# Swapping side chains in a minibinder against Anopheles AGAP008398-PA

The starting design was a 94-residue minibinder that laid two helices and an N-terminal loop against AGAP008398-PA, a protein from Anopheles. All structures and binding outcomes described here were computed, not measured.

Target sequence: MQSLQIVFVVLLAAVSTMEQHEIAKSLAEQCRAELGGELPEDFATKMRLGDLTLDSETAKCTIQCMFAKVGFTLESGAANRDVLIAKLSKGNPTAKAEAFADVCENNEGETACDKAFSLYQCYHKNKSIFD

Starting design: QQIFSLEDDDIEILYEQLKETLKILESLIYFYAERIRRGGGGSGGLAQDLMMLYIAIILHITVEELLAEFEAIIEEKAAARNNDDDDDEEEEEQ

The binder's first helix ran along target V7, V10, A13, A14 and T17. Its second helix passed target F8, L11, M18 and H21 and continued toward T45 and L49, with binder E76 and D84 forming salt bridges to target K25 and K46, respectively. In the loop, binder I3 rested on target Q20, and binder L6 on target F67, Y123 and H124.

Each new design was made from the best design so far. Below, residues belong to the binder unless marked as the target's.

## Q to E at position 2, F to M at position 70

Predicted affinity decreased sharply with E2 and M70. Q2 had only grazed the target, whereas F70, in the second helix, had covered target A14, T17 and M18. The new design could not be placed reliably. Losing the broad aromatic ring may have mattered, but its effect could not be separated from that of the added charge.

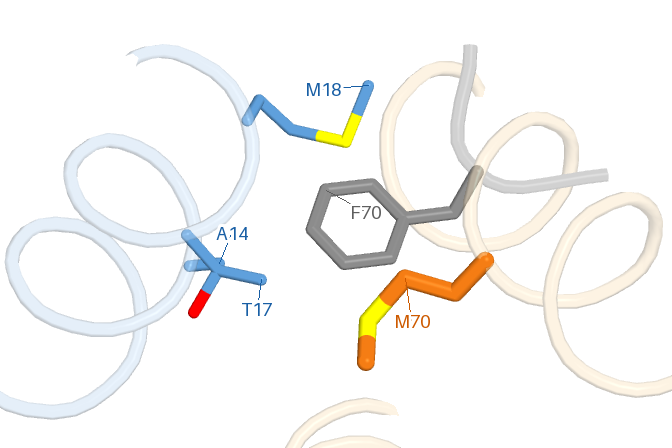
F to M at position 70 beside target A14, T17 and M18, with the old side chain gray, the new one orange and target residues blue. These views use one predicted model apiece and draw its polar contacts as dashes; a bond that most other predictions lack is treated as absent in the text.

## I to P at position 3

Proline at this loop position was predicted to diminish binding severely. I3 had leaned on target Q20, and no dependable binding mode emerged with P3. Proline restricts the backbone and lacks an amide hydrogen, so it may have kept the loop from taking a suitable shape.

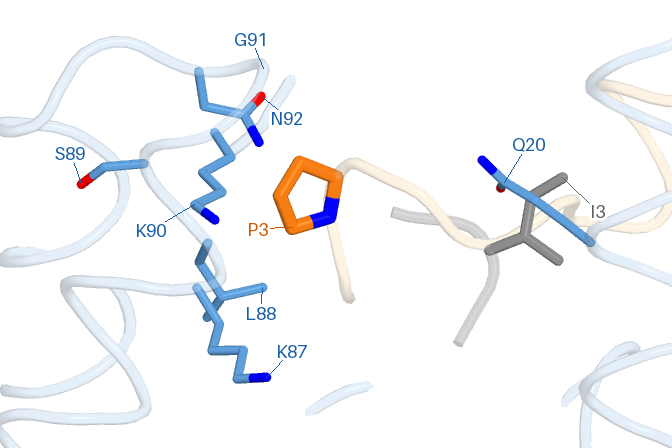
I to P at position 3, overlaid on the earlier pose near target Q20 and K87 to N92.

## S to D at position 5

With D in place of S5, the modelled interaction got much stronger. The serine had merely brushed target F72, L88 and Y123. The aspartate lay against target Y123, hydrogen-bonded to it and formed a salt bridge with target K127.

Next door, F4 gained contacts with target M47, M66 and V70. The charge pair probably helped seat the loop so that this ring could reach a hydrophobic patch. D5 was carried forward.

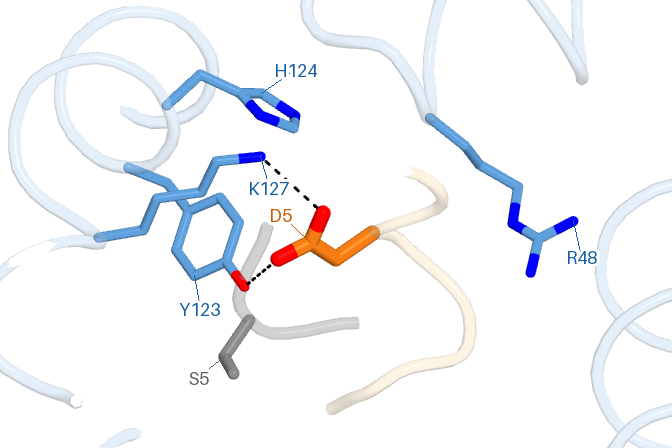
S to D at position 5 near target Y123 and K127, with the old binder overlaid on the new pose.

## T to S at position 21, L to F at position 59, I to L at position 73

Together, S21, F59 and L73 were predicted to boost binding, and all three were kept. L59 had touched target F8 alone, while the larger F59 spanned target L4, V7, F8 and L11. Position 21 stayed on target V7, and position 73 kept target H21 but left M18. Nearby, I55 picked up target L4, and T62 target L11.

Better coverage of this nonpolar helix face is a plausible explanation, although no swap was tested alone.

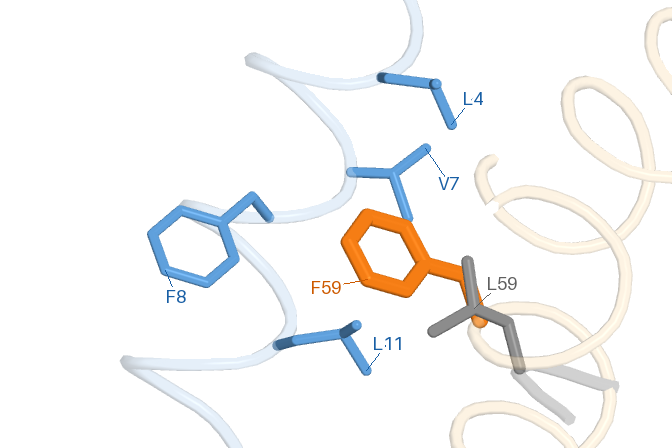
L to F at position 59 among target L4, V7, F8 and L11.

## L to N at position 25

Replacing L25 with N made the modelled interaction far weaker. The leucine, in the first helix, had sat against target V7, and the asparagine design found no convincing placement. A polar amide is probably a poor partner for valine, whose side chain offers no hydrogen bonds to replace those made with water.

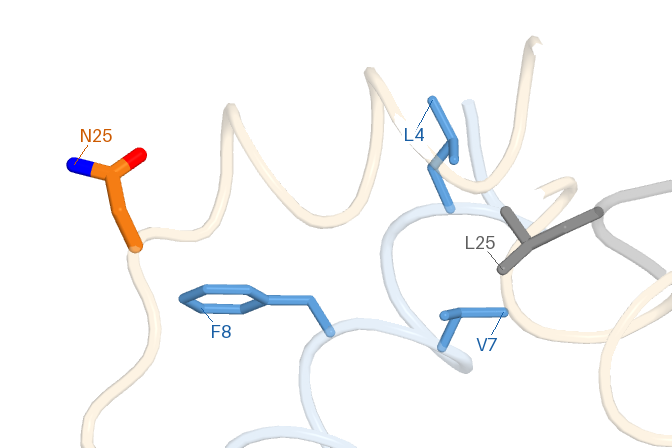
L to N at position 25, overlaid on the earlier pose near target L4, V7 and F8.

## F to H at position 4, D to E at position 5, D to A at position 84

The combination of H4, E5 and A84 decreased predicted affinity steeply. F4 had nestled among target M47, M66, F67, V70 and F72, while D5 had paired with target K127 and D84 with target K46. The new complex was too uncertain to interpret. A more polar ring, a longer acid or a missing salt bridge could each have contributed.

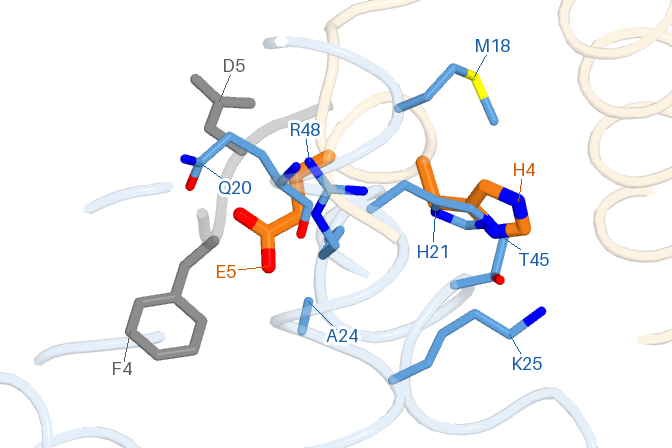
F to H at position 4 and D to E at position 5, overlaid on the earlier pose with target Q20, H21, A24 and R48.

## D to S at position 5

Returning D5 to S was predicted to diminish binding greatly. The links to target Y123 and K127 disappeared, and the serine instead lay against target R48, hydrogen-bonding to its backbone. I3 shifted its contacts, and F4 lost target M47. This reversal supported the idea that an acid here organized the surrounding loop, and D5 stayed.

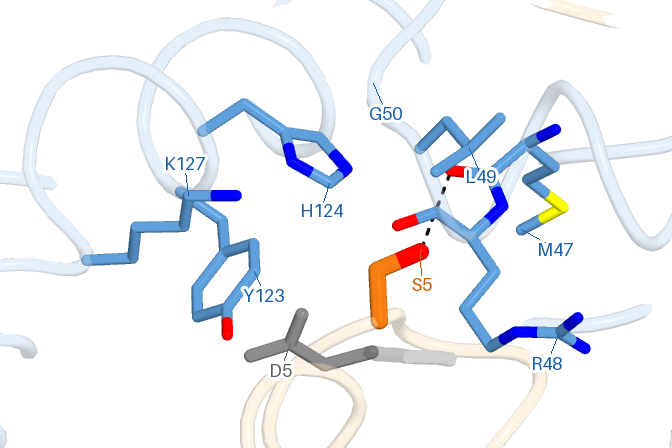
D to S at position 5 with target R48, Y123 and K127.

## Q to N at position 2

Predicted affinity increased when Q2 became N. Both residues hydrogen-bonded to target R48 through their own backbone, but the side chain switched from the backbone of target K87 to target Y123. D5 also settled against target K127. The shorter amide may have fitted better beside the tyrosine that D5 already held. This became the best design so far.

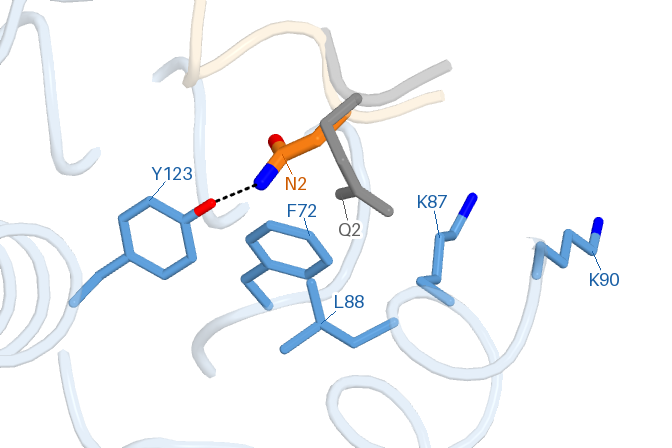
Q to N at position 2 near target K87, L88 and Y123.

## Q to A at position 17, Q to R at position 48, E to N at position 93

The modelled interaction got weaker with A17, R48 and N93. Alanine still touched target V10, as Q17 had, and positions 48 and 93 made no lasting target contact before or after. Elsewhere, R81 lost target L49. These small differences did not reveal which swap was responsible.

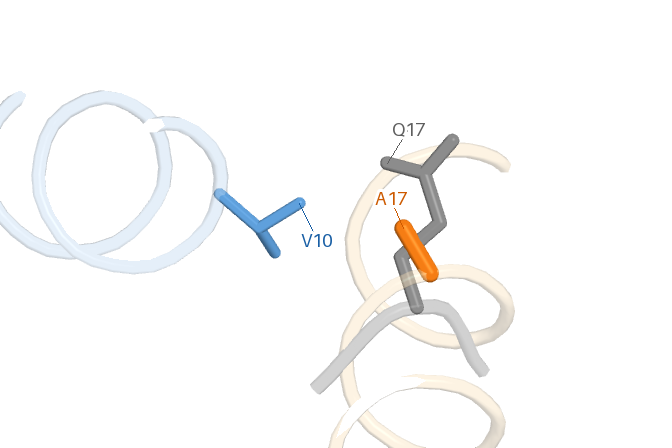
Q to A at position 17 beside target V10.

## D to E at position 5, E to D at positions 7 and 69

Exchanging these three acids left predicted affinity about the same, and the swaps were not kept. E5 preserved the hydrogen bond to target Y123 and the salt bridge to target K127. D7 lost the contact E7 had made with target L49, while D69 remained on target M18. Position 5 therefore seemed to accept either acid, though opposing effects could have cancelled.

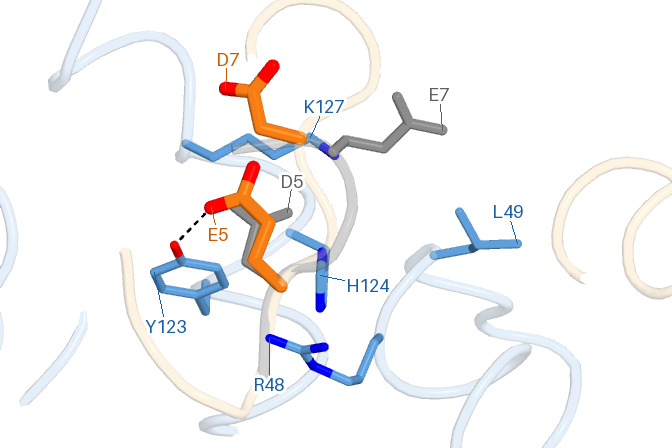
D to E at position 5 and E to D at position 7 near target L49, Y123 and K127.

## K to R at position 23

Swapping K23 for R caused a large decrease in predicted affinity. The lysine, in the first helix, had no persistent contact with the target, yet the arginine design yielded no trustworthy complex. Both side chains are positive, and the contacts did not explain the result.

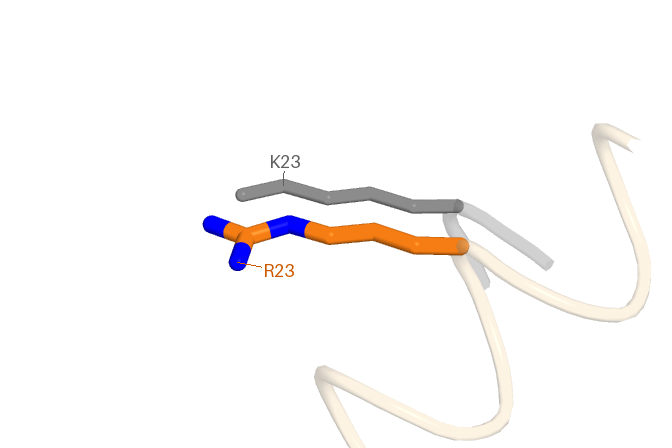
K to R at position 23, overlaid on the earlier pose, with no target residue close enough to draw.

## L to I at position 25, E to D at position 76, A to G at position 80

With I25, D76 and G80, the modelled interaction got much weaker. E76 had hydrogen-bonded to target H21 and T45 and paired with target K25, but the shorter D76 only skimmed T45. G80 largely gave up the alanine's contact with target K46. I25 remained on target V7, although I55 lost target L4 and F59 lost target F8.

Reduced reach at position 76 and glycine's tendency to loosen helices are both possible causes, and a contribution from I25 could not be excluded.

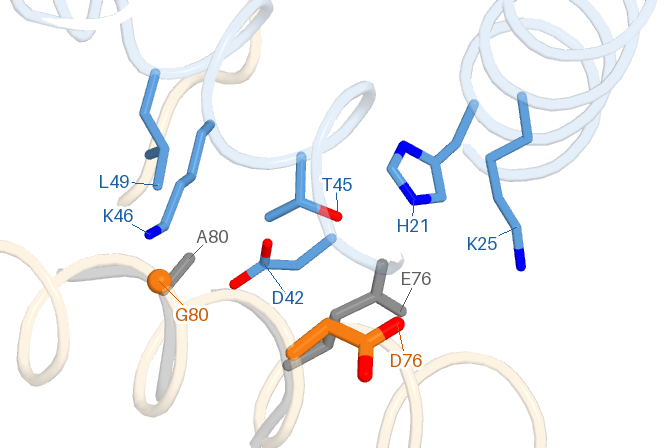
E to D at position 76 and A to G at position 80 near target H21, K25, T45 and K46.

## L to A at position 66

Trimming L66 to A was predicted to diminish binding. From the second helix, leucine had reached target A14 and V15, whereas alanine hardly met even target L11. D5, I55 and F59 lost some packing as well. Because target A14 and V15 are small, the binder probably needed to supply the bulk here.

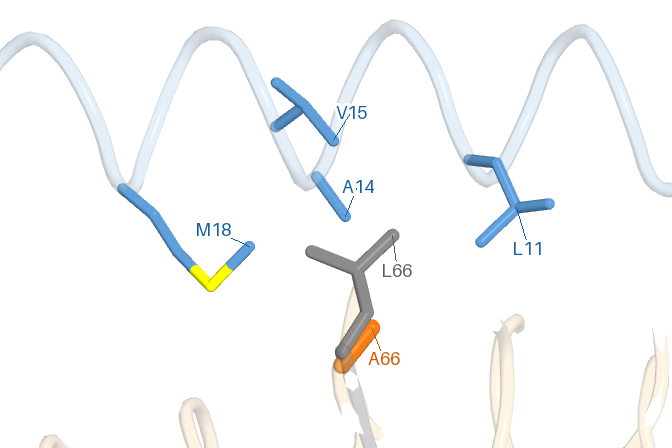
L to A at position 66 facing target L11, A14, V15 and M18.

## K to I at position 77, E to Q at position 91

The modelled interaction got stronger with I77 and Q91, and both were carried forward. Position 77 lay on target L49 before and after, while position 91, in the tail, had no stable partner. E7 gained a salt bridge to target K127, and Q1 lost its packing against target Q20. Isoleucine plausibly suited a leucine neighbor better than lysine did, but the two swaps were not separated.

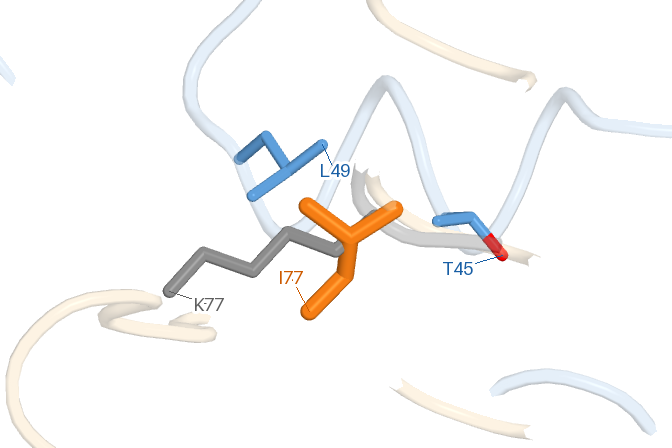
K to I at position 77 beside target T45 and L49.

## F to H at position 4, F to Y at position 59

Introducing H4 and Y59 decreased predicted affinity drastically. F4 had occupied the patch around target M47 and F67, and F59 had covered target L4, V7, F8 and L11. No reliable arrangement was found afterward. Both swaps brought polar groups to hydrophobic surfaces, so either could have been costly.

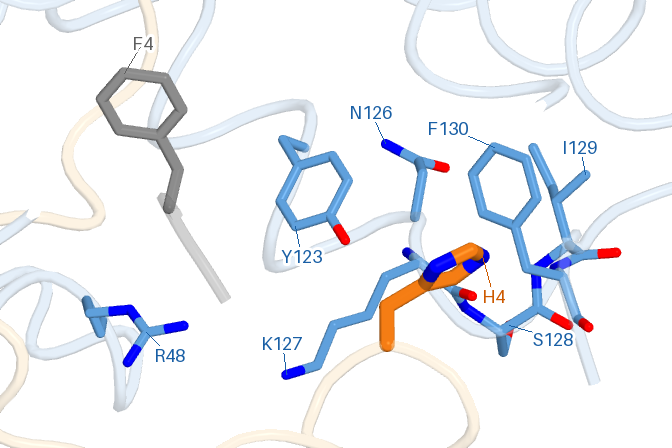
F to H at position 4, overlaid on the earlier pose with target R48, Y123, K127 and F130.

## F to A at position 4

Changing F4 alone to A made the modelled interaction far weaker. The ring's contacts with target M47, M66, F67, V70 and F72 vanished, along with a backbone hydrogen bond to target H124, leaving alanine just grazing target Y123. N2 also lost its hydrogen bonds, and I3 left target Q20. The phenylalanine thus appeared to anchor its neighbors too.

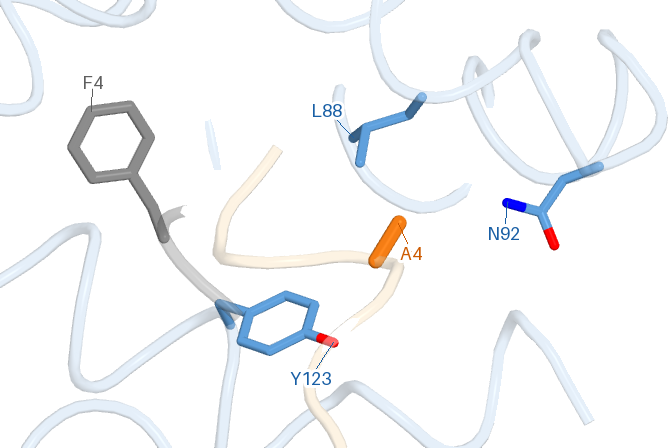
F to A at position 4 near target L88, N92 and Y123, with the old binder overlaid on the new pose.

## I to T at position 24

Predicted binding was essentially unchanged with T24, so I24 stayed. Both residues touched target V7. Threonine shares isoleucine's branched shape and retains a methyl group, which may have been enough for this contact.

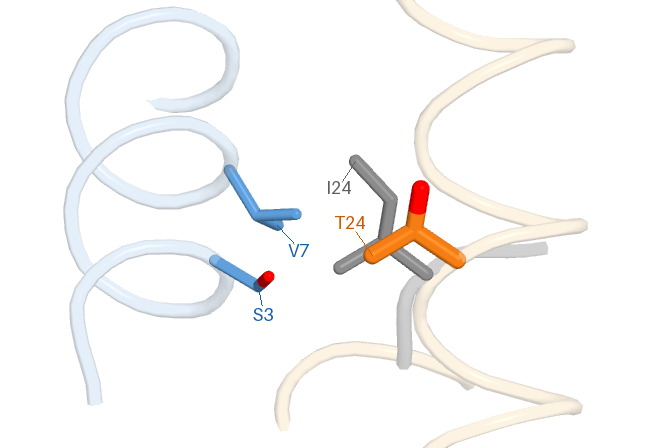
I to T at position 24 beside target S3 and V7.

## Q to S at position 1, H to K at position 60

The modelled interaction held steady with S1 and K60, and neither was adopted. Position 1 only brushed target Q20 in both designs, with Q1 also skimming target Y123. Position 60 had no regular contact in either form, so there was apparently little to lose.

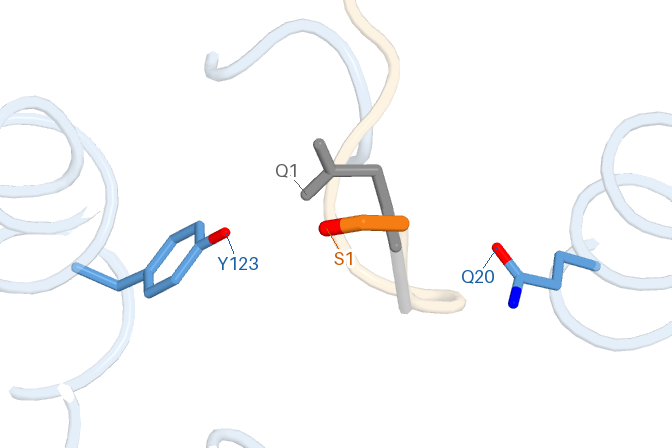
Q to S at position 1 near target Q20 and Y123.

## E to Q at position 69

Neutralizing E69 to Q made no clear difference to predicted affinity, and E69 was retained. Glutamine rested on target M18 just as glutamate, and earlier aspartate, had done. That contact did not seem to depend on charge.

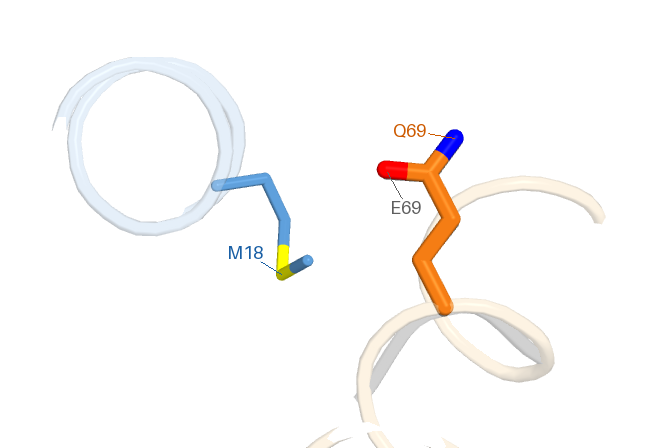
E to Q at position 69 beside target M18.

## The final design and what the target wants

The best design overall was the one that added I77 and Q91: QNIFDLEDDDIEILYEQLKESLKILESLIYFYAERIRRGGGGSGGLAQDLMMLYIAIIFHITVEELLAEFEALIEEIAAARNNDDDDDEEQEEQ

It also carried N2, D5, S21, F59 and L73, and its predicted affinity was far greater than that of the starting design.

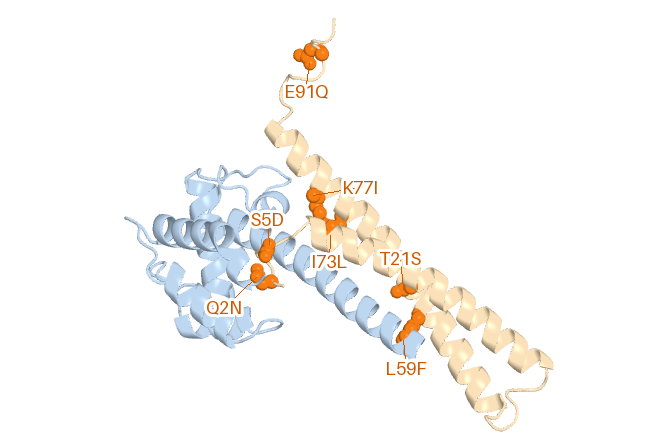
The final complex, with the target pale blue, the binder pale orange and side chains that differ from the start as orange spheres.

The predictions favor an N-terminal loop held by both hydrophobic and polar contacts. That means phenylalanine at position 4 for target M47, M66, F67, V70 and F72, and an acid at position 5 for target Y123 and K127, with aspartate the best supported. Asparagine at position 2 adds a hydrogen bond to the same tyrosine.

Along the helices, they favor substantial nonpolar side chains: L25 against target V7, and L66 against target A14 and V15. Grouped swaps suggest, less firmly, aromatic rings at positions 59 and 70, isoleucine at 77 beside target L49, and glutamate at 76 to reach target K25. Positions 1, 24, 60 and 69 tolerated the swaps tried.

The predictions argue against proline at position 3, alanine at 4 or 66, serine at 5 and asparagine at 25. They also disfavor arginine at position 23, a reminder that even a conservative swap away from the interface needs checking.